The target was a YokE-like PH domain-containing protein from Enterococcus, possibly a single domain of it: MNDFKQVFSQSQQFLILQAYIDSQLSSDELMNFTLLETVDEIPVVFYSAGVMIIDPAIDLDQFTHVFFPITKLELQQNETNLTLILFDRKLQFQFSEVEETKQVAEDLIYLYSNRE

The starting design was a 94-residue minibinder: HEEEEEEEVQRWWFYVGGRRFVITQTAIRRPDGTITITIVVILADGREVIFIVDITEDSVTVEQSGAEVSEDELLFYRSFVRSQIRVVIELAAQ

The two are predicted to dock like this:
């Protein structure tokens, strides 16, 4: 994690993360996903099958992730903070504006709301 | 929008590396089989960078408009555009 952030520029980080995501998601899943970074700078992908928490590395072949299948997203908003509850862990995301935070939360809930 | 065309609206949030932006994407499939993808990158300050992609059997064209942004920012947006073009072509081939 920290080595990835220290070695690569922001542009390189995004390109490498996107390459990893492209390798892990199907074409249908790639049509609708959201990439956020936790307050601890951990990349998290929200997509139709669930939530993927990425552990980046300097070499793309060394990337790993943890996957949580989700049928329902549990989000809590406190002003500009979103807390995602995944089984026995909590992930926190910080935004700059309350309305922006609300819109992100609504979009994430919508992503999973059409599931049957 | 145009008759007999499908339109999909998708929204992505990217909060990575201290950058915050939203990408919206619509896709319209025209009666002649041409697919037009409009990708709008909405920056935190409200500026927009717009990509219009036309996909035919023989070609892919990309037109960029909207706000002027740094070369580093364009790398972010163009990477996303390239990925979405690939995905759309793959789905259309199914």
């Amino acid at each position: 994690m920290n080595d990835f952030k220290q070695v690569f520029s922001q542009s390189q980080q995004f390109l490498i993360l996107q390459a990893y995501i492209d390798s892990q998601l199907s074409s249908d899943e790639l049509m609708n996903f959201t990439l956020l970074e936790t307050v601890d700078e951990i990349p998290v992908v929200f997509y139709s099958a669930g939530v993927m928490i990425i552990d980046p590395a300097i070499d793309l072949d060394q990337f790993t992730h943890v996957f949580f299948p989700i049928t329902k997203l549990e989000l809590q908003q406190n002003e500009t903070n979103l807390t995602l509850i995944l089984f026995d862990r909590k992930l926190q995301f910080q935004f700059s504006e309350v309305e922006e935070t609300k819109q992100v939360a609504e979009d994430l809930i919508y992503l999973y709301s059409n599931r049957e | 929008h145009e008759e007999e065309e499908e339109e999909e609206v998708q929204r992505w949030w990217f909060y990575v590396g201290g950058r915050r932006f939203v990408i919206t994407q619509t896709a319209i499939r025209r009666p002649d089989g041409t697919i037009t993808i409009t990708i709008v990158v909405i920056l935190a300050d409200g500026r927009e960078v717009i990509f219009i992609v036309d996909i035919t059997e023989d070609s892919v064209t990309v037109e960029q408009s909207g706000a002027e942004v740094s070369e580093d920012e364009l790398l972010f947006y163009r990477s996303f555009v390239r990925s979405q073009i690939r995905v759309v072509i793959e789905l259309a081939a199914q």

The site combined a target strand with neighbouring helices and a loop. The binder's first strand paired with the backbone of target L35 and E37, laying aromatic side chains against target residues including F14, F33 and V104. The binder's helix ran from target S11, past Q18 and D22, to S27 and M31. All structures were computed, and changes in binding were estimated from them rather than measured.

## Design 1

Changing the binder's W to S at position 12 and G to T at position 17 gave much weaker predicted binding than the start. In the first strand, W12 had covered target M31, N32 and F33, while the backbone of loop residue G17 hydrogen-bonded to target Q10 and E37. The variant could not be placed reliably. Lost aromatic packing or a stiffer loop may have been responsible.

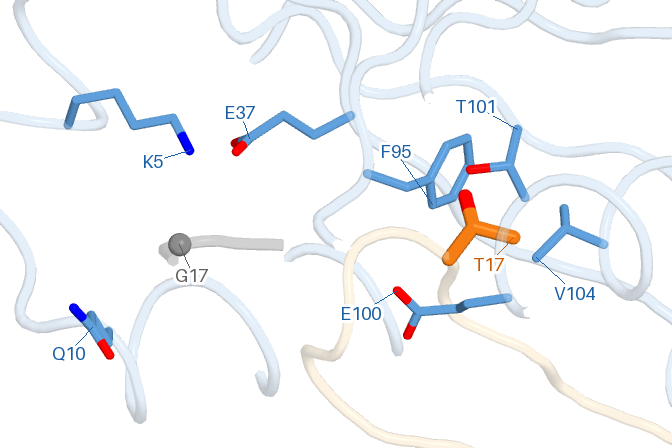
G to T at position 17, overlaid on the earlier pose near target Q10 and E37, with the old residue gray, the new orange and target residues blue. Dashes in these pictures mark polar contacts in a single prediction; a bond that most other predictions lack is treated as absent in the text.

## Design 2

With W to N at position 12 and W to D at position 13, the binder was predicted to bind more weakly than the start. W13 had lain against target T34, E100, Q103 and V104 and hydrogen-bonded to D107. No dependable pose emerged, plausibly because two large rings were gone and aspartate brought negative charge to an acidic surface.

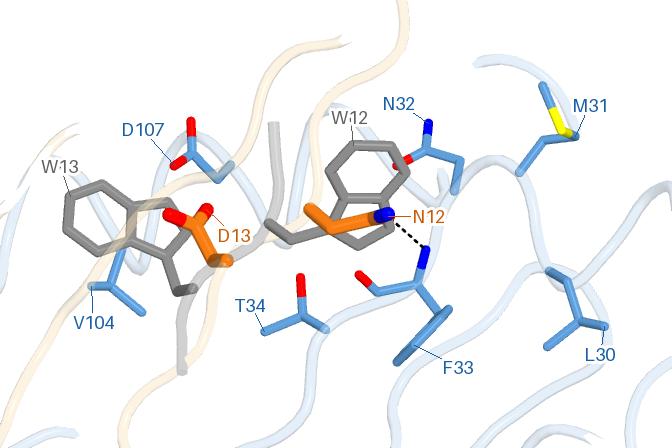
W to N at position 12 and W to D at position 13, with target M31, F33, T34 and D107.

## Design 3

Two helix substitutions, D to K at position 72 and L to I at position 75, weakened predicted binding relative to the start. D72 had hydrogen-bonded to target S11 through its backbone, and L75 only grazed target S11 and L15. These sparse contacts did not explain the decline, and the variant's placement was uncertain.

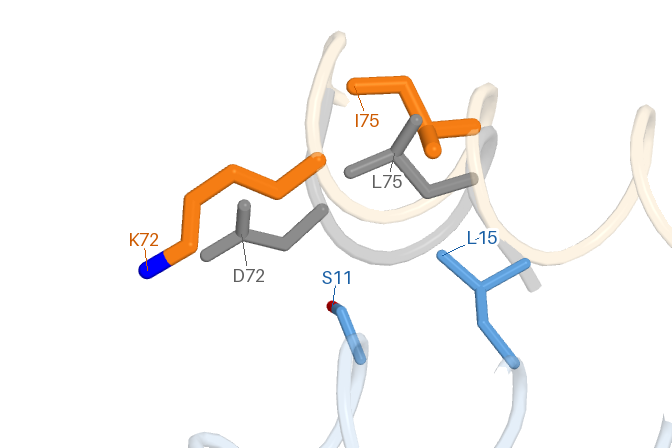
D to K at position 72 and L to I at position 75, overlaid on the earlier pose beside target S11 and L15.

## Design 4

The design carrying W to F at position 12 and G to F at position 17 was predicted to bind much more tightly than the start, and became the best design so far. F12 preserved the packing against target M31, N32 and F33, without tryptophan's hydrogen bond. F17 kept the loop's backbone bonds and added a ring against target F4, Q10, Q13, F14 and L17. Elsewhere, binder S79 lost a hydrogen bond to target Q18. Burial of the new ring in a partly hydrophobic patch probably outweighed these losses, although neither substitution was tested alone.

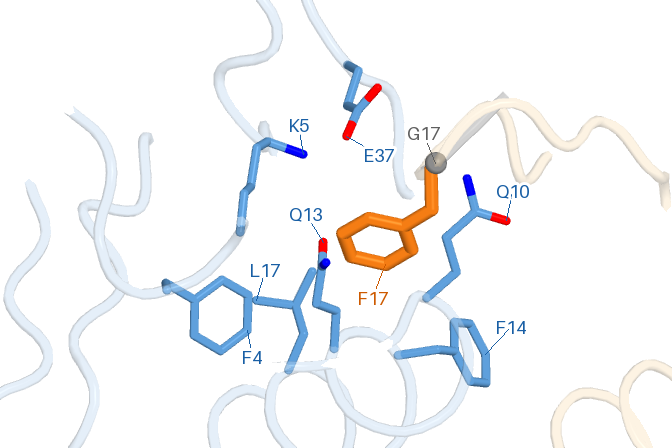
G to F at position 17, among target F4, Q10, Q13, F14 and L17.

## Design 5

G to R at position 18, combined with F to Y at position 76, left predicted binding far weaker than in design 4. Loop residue G18 had only brushed target Q10 and E37, while helix residue F76 rested on target F14. Without a trustworthy pose, the cause remained open: the turn may have needed glycine's flexibility, or the added hydroxyl may have fitted poorly.

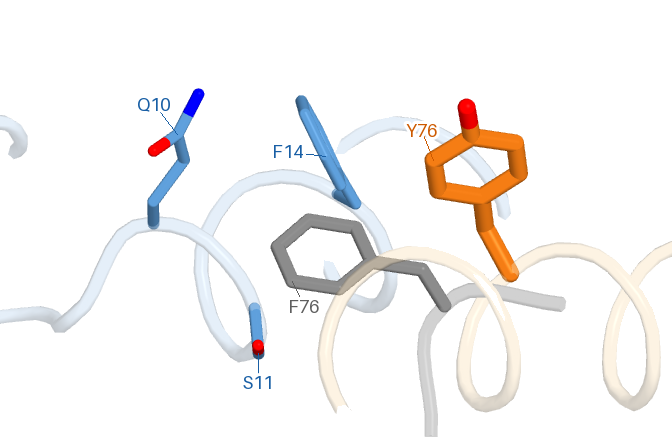
F to Y at position 76, beside target Q10, S11 and F14.

## Design 6

Substituting D to S at position 72 and F to V at position 80 produced a design predicted to bind much more weakly than design 4. On the helix, D72 had hydrogen-bonded to target S11 and F80 had contacted target F33. Valine may have been too short to reach that ring, but the modelled complex was too uncertain to tell.

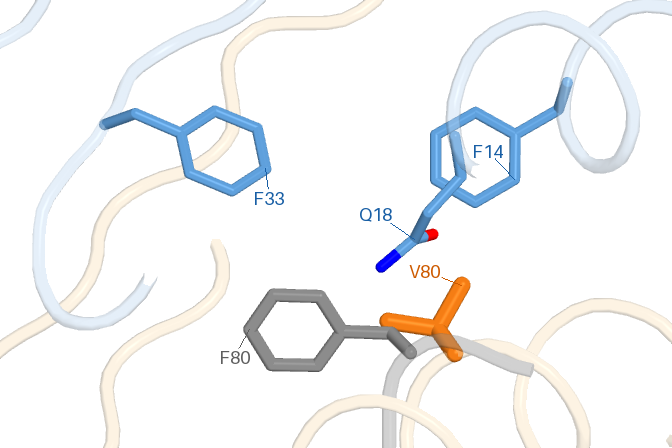
F to V at position 80, with target F14, Q18 and F33.

## Design 7

A single substitution, F to V at position 76, tightened predicted binding over design 4 and was carried forward. Valine maintained the helix's contact with target F14 and added one with S11, while binder F17 stopped packing against target Q10. A compact hydrophobic side chain seemed to fit this spot better than a ring, consistent with the tyrosine variant in design 5.

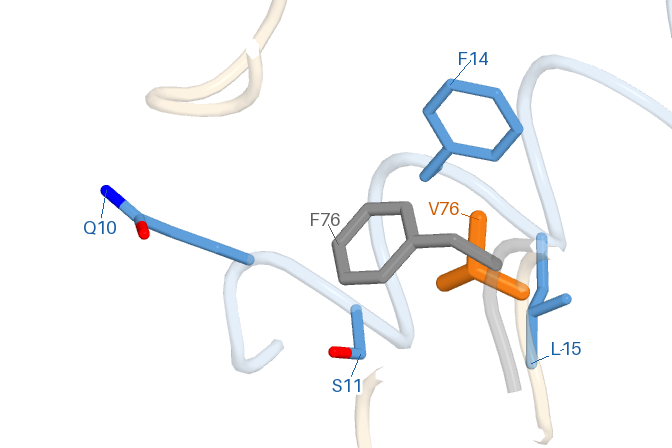
F to V at position 76, near target Q10, S11, F14 and L15.

## Design 8

After R to G at position 20, the binder was expected to bind far more weakly than design 7. From the second strand, R20 had formed a salt bridge with target E100 and a hydrogen bond with S96. Glycine could supply neither side-chain interaction and tends to destabilize strands, and either effect might explain why no reliable pose was found.

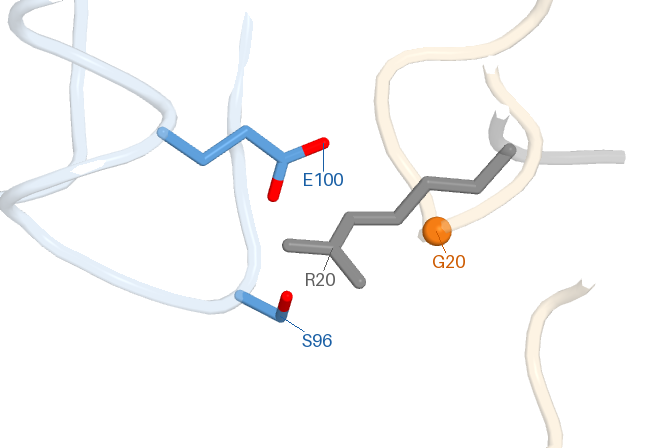
R to G at position 20, with target S96 and E100.

## Design 9

Pairing R to D at position 20 with S to H at position 79 made predicted binding much weaker than in design 7. Aspartate put a like charge where R20 had paired with target E100, and histidine added bulk where the helix's S79 had hydrogen-bonded to target Q18. The new contacts could not be established, but design 8 suggested that losing arginine could have sufficed.

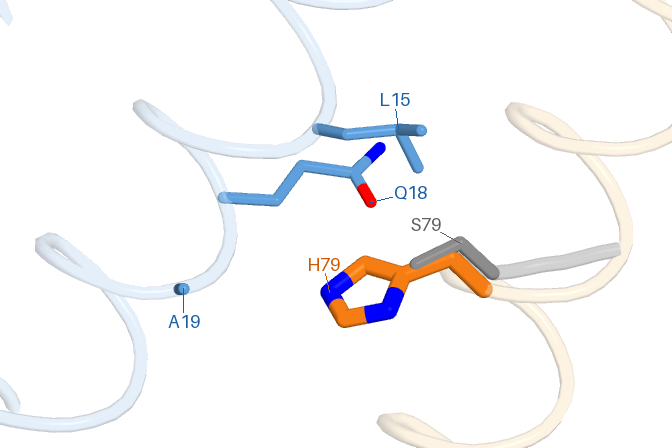
S to H at position 79, beside target L15, Q18 and A19.

## Design 10

The variant with W to F at position 13 and L to Y at position 75 was predicted to bind much more weakly than design 7. F13 retained the strand pairing but lost tryptophan's hydrogen bond to target D107 and its contact with E100. Y75 lay more fully against target L15 than leucine had, and binder Q10 exchanged a hydrogen bond to target N32 for contact with M31. The missing indole NH was a plausible cause, though tyrosine could have contributed.

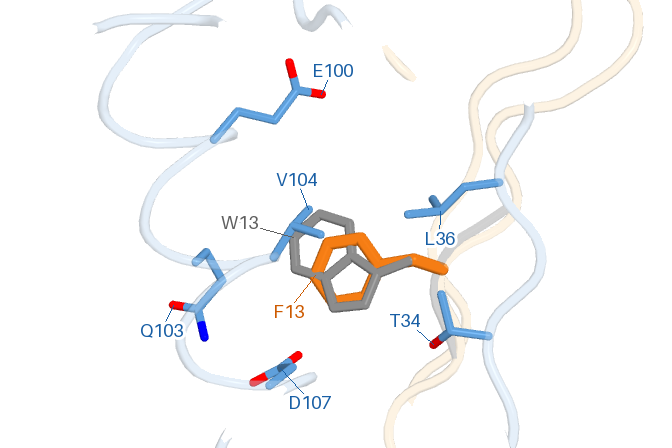
W to F at position 13, among target T34, E100, Q103, V104 and D107.

## Design 11

Introducing W to V at position 13 and F to Q at position 17 sharply weakened predicted binding compared with design 7. V13 no longer reached target E100, Q103 or V104 and could not hydrogen-bond to the D107 side chain. Q17 formed hydrogen bonds to target Q13 and E37 but left F4, F14 and L17 behind. Binder Y15 also lost its packing against target L36 and its bond to E100. The new polar contacts apparently could not make up for the loss of two rings.

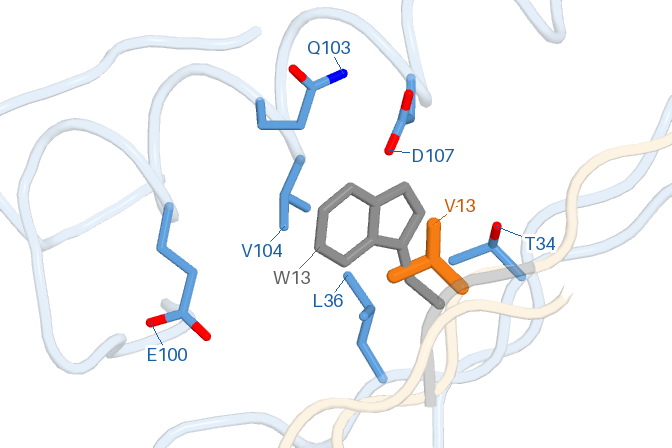
W to V at position 13, with target T34, E100, V104 and D107.

## Design 12

With R to F at position 19 and A to V at position 27, the binder was predicted to bind more tightly than design 7, making this the best design so far. Both positions lay in the second strand. R19 had contacted and hydrogen-bonded to target S11, whereas F19 spread across target Q10, S11 and F14. V27 just reached target M31, where alanine had made no consistent contact. Binder D72 traded its hydrogen bond to target S11 for packing, and binder W13 lost contact with target E100. Fuller burial of target F14 was a likely benefit, but the substitutions were not separated.

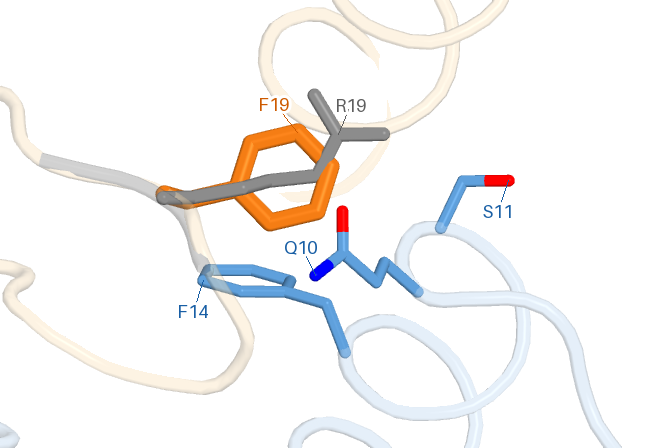
R to F at position 19, beside target Q10, S11 and F14.

## Design 13

F to Y at position 19 left predicted binding essentially unchanged, so design 12 was retained. Tyrosine covered the same target residues, Q10, S11 and F14, and added a hydrogen bond to the S11 backbone. That bond may only have repaid the cost of removing water from the hydroxyl.

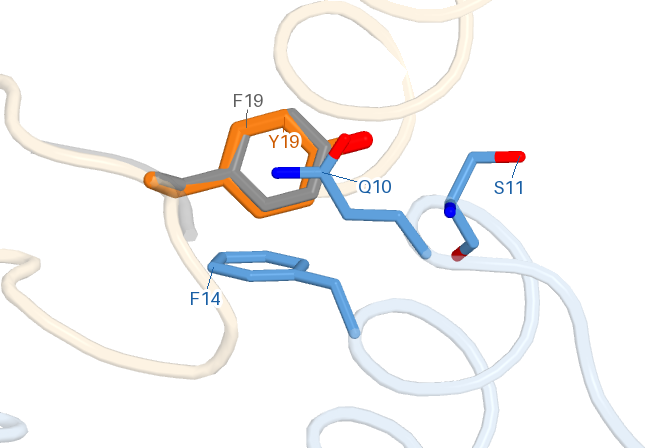
F to Y at position 19, with target Q10, S11 and F14.

## Design 14

Together, Q to N at position 10 and V to T at position 87 gave about the same predicted binding as design 12 and were not kept. In the binder's first strand, N10 preserved the contacts with target N32 and added a hydrogen bond to the M31 backbone. On its helix, T87 still touched target S27 and M31 but no longer L30. These conservative changes were either both tolerated or offset each other.

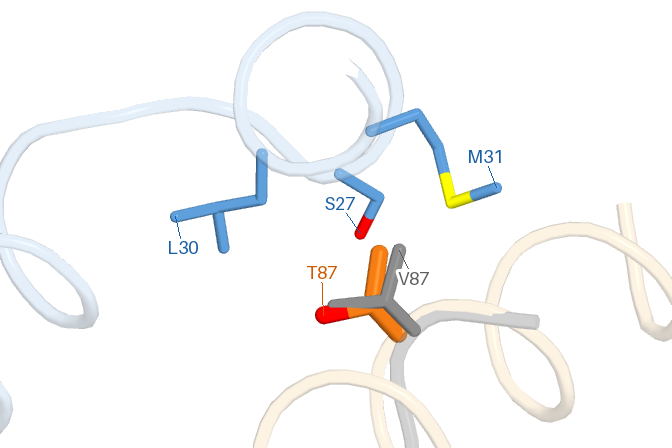
V to T at position 87, near target S27, L30 and M31.

## Design 15

Changing F to S at position 14 and G to S at position 18 yielded a design expected to bind far more weakly than design 12. Binder F14 had nestled among target F14, F33 and L35, a hydrophobic cluster that a small polar serine would fill poorly. G18 had merely skimmed target Q10 but may have shaped the turn. No credible pose was available to distinguish these explanations.

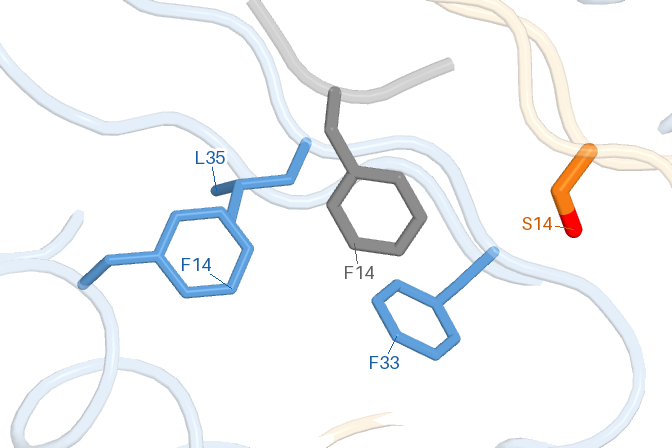
F to S at position 14, overlaid on the earlier pose among target F14, F33 and L35.

## Design 16

Q to L at position 84 and R to S at position 86 led to weaker predicted binding than in design 12. On the helix, L84 gained contact with target M31 but gave up glutamine's hydrogen bond to the L30 backbone. S86 made no lasting contact in place of arginine's salt bridge to target D22. The added packing, including binder V16 against target L17, apparently did not compensate for these polar links.

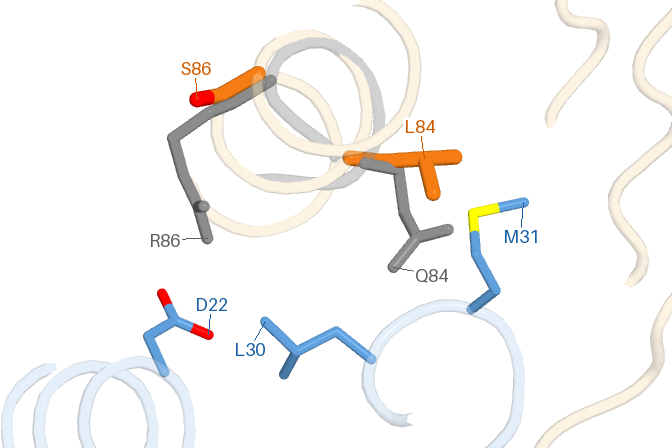
Q to L at position 84 and R to S at position 86, with target D22, L30 and M31.

## Design 17

A binder with F to M at position 12 and S to M at position 79 was predicted to bind about as tightly as design 12, which it did not replace. M12 held on to target N32 and F33 but lost M31. M79 exchanged serine's hydrogen bonds to target Q18 for packing against L15. Binder V16 and V76 also gained contacts with target L17 and L15, respectively, so gains and losses may have balanced.

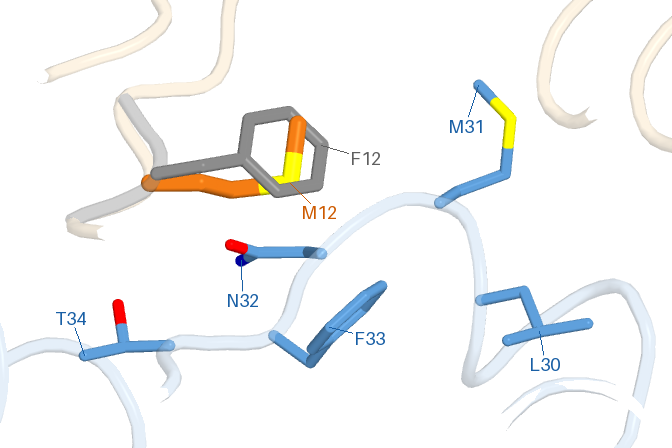
F to M at position 12, beside target M31, N32 and F33.

## What the predictions favored

Design 12 was the best overall and was predicted to bind much more tightly than the start. It carried W to F at position 12, G to F at position 17, R to F at position 19, A to V at position 27 and F to V at position 76.

Its sequence was: HEEEEEEEVQRFWFYVFGFRFVITQTVIRRPDGTITITIVVILADGREVIFIVDITEDSVTVEQSGAEVSEDELLVYRSFVRSQIRVVIELAAQ

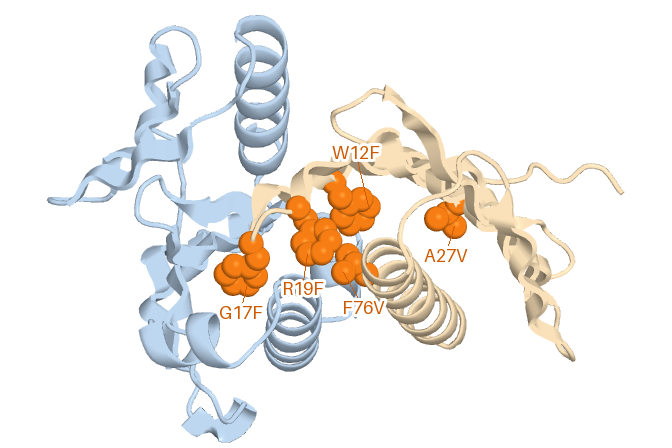
The whole final complex, with the target pale blue, the binder pale orange and side chains that differ from the start as orange spheres.

The predictions favored an aromatic-rich binder strand paired with target L35 and E37. Binder W13 supplied both bulk and a hydrogen bond to target D107, binder F14 filled a hydrophobic cluster, and binder Y15, never varied, lay against target L36 and F95. Position 12 suited a sizeable hydrophobic residue. Around target F14, the preferred binder residues were phenylalanine at 17, phenylalanine or tyrosine at 19 and a compact valine at 76. Further along the binder's helix, polar Q84 and R86 engaged the target's L30 backbone and D22.

The clearest change to avoid was removing binder R20, as shown by a single substitution, although it was not among the final design's main contacts. On the evidence of paired substitutions only, the predictions also disfavored small or polar aliphatic residues at binder positions 12, 14 and 17, and the replacements tried for W13, G18, D72, L75 and F80.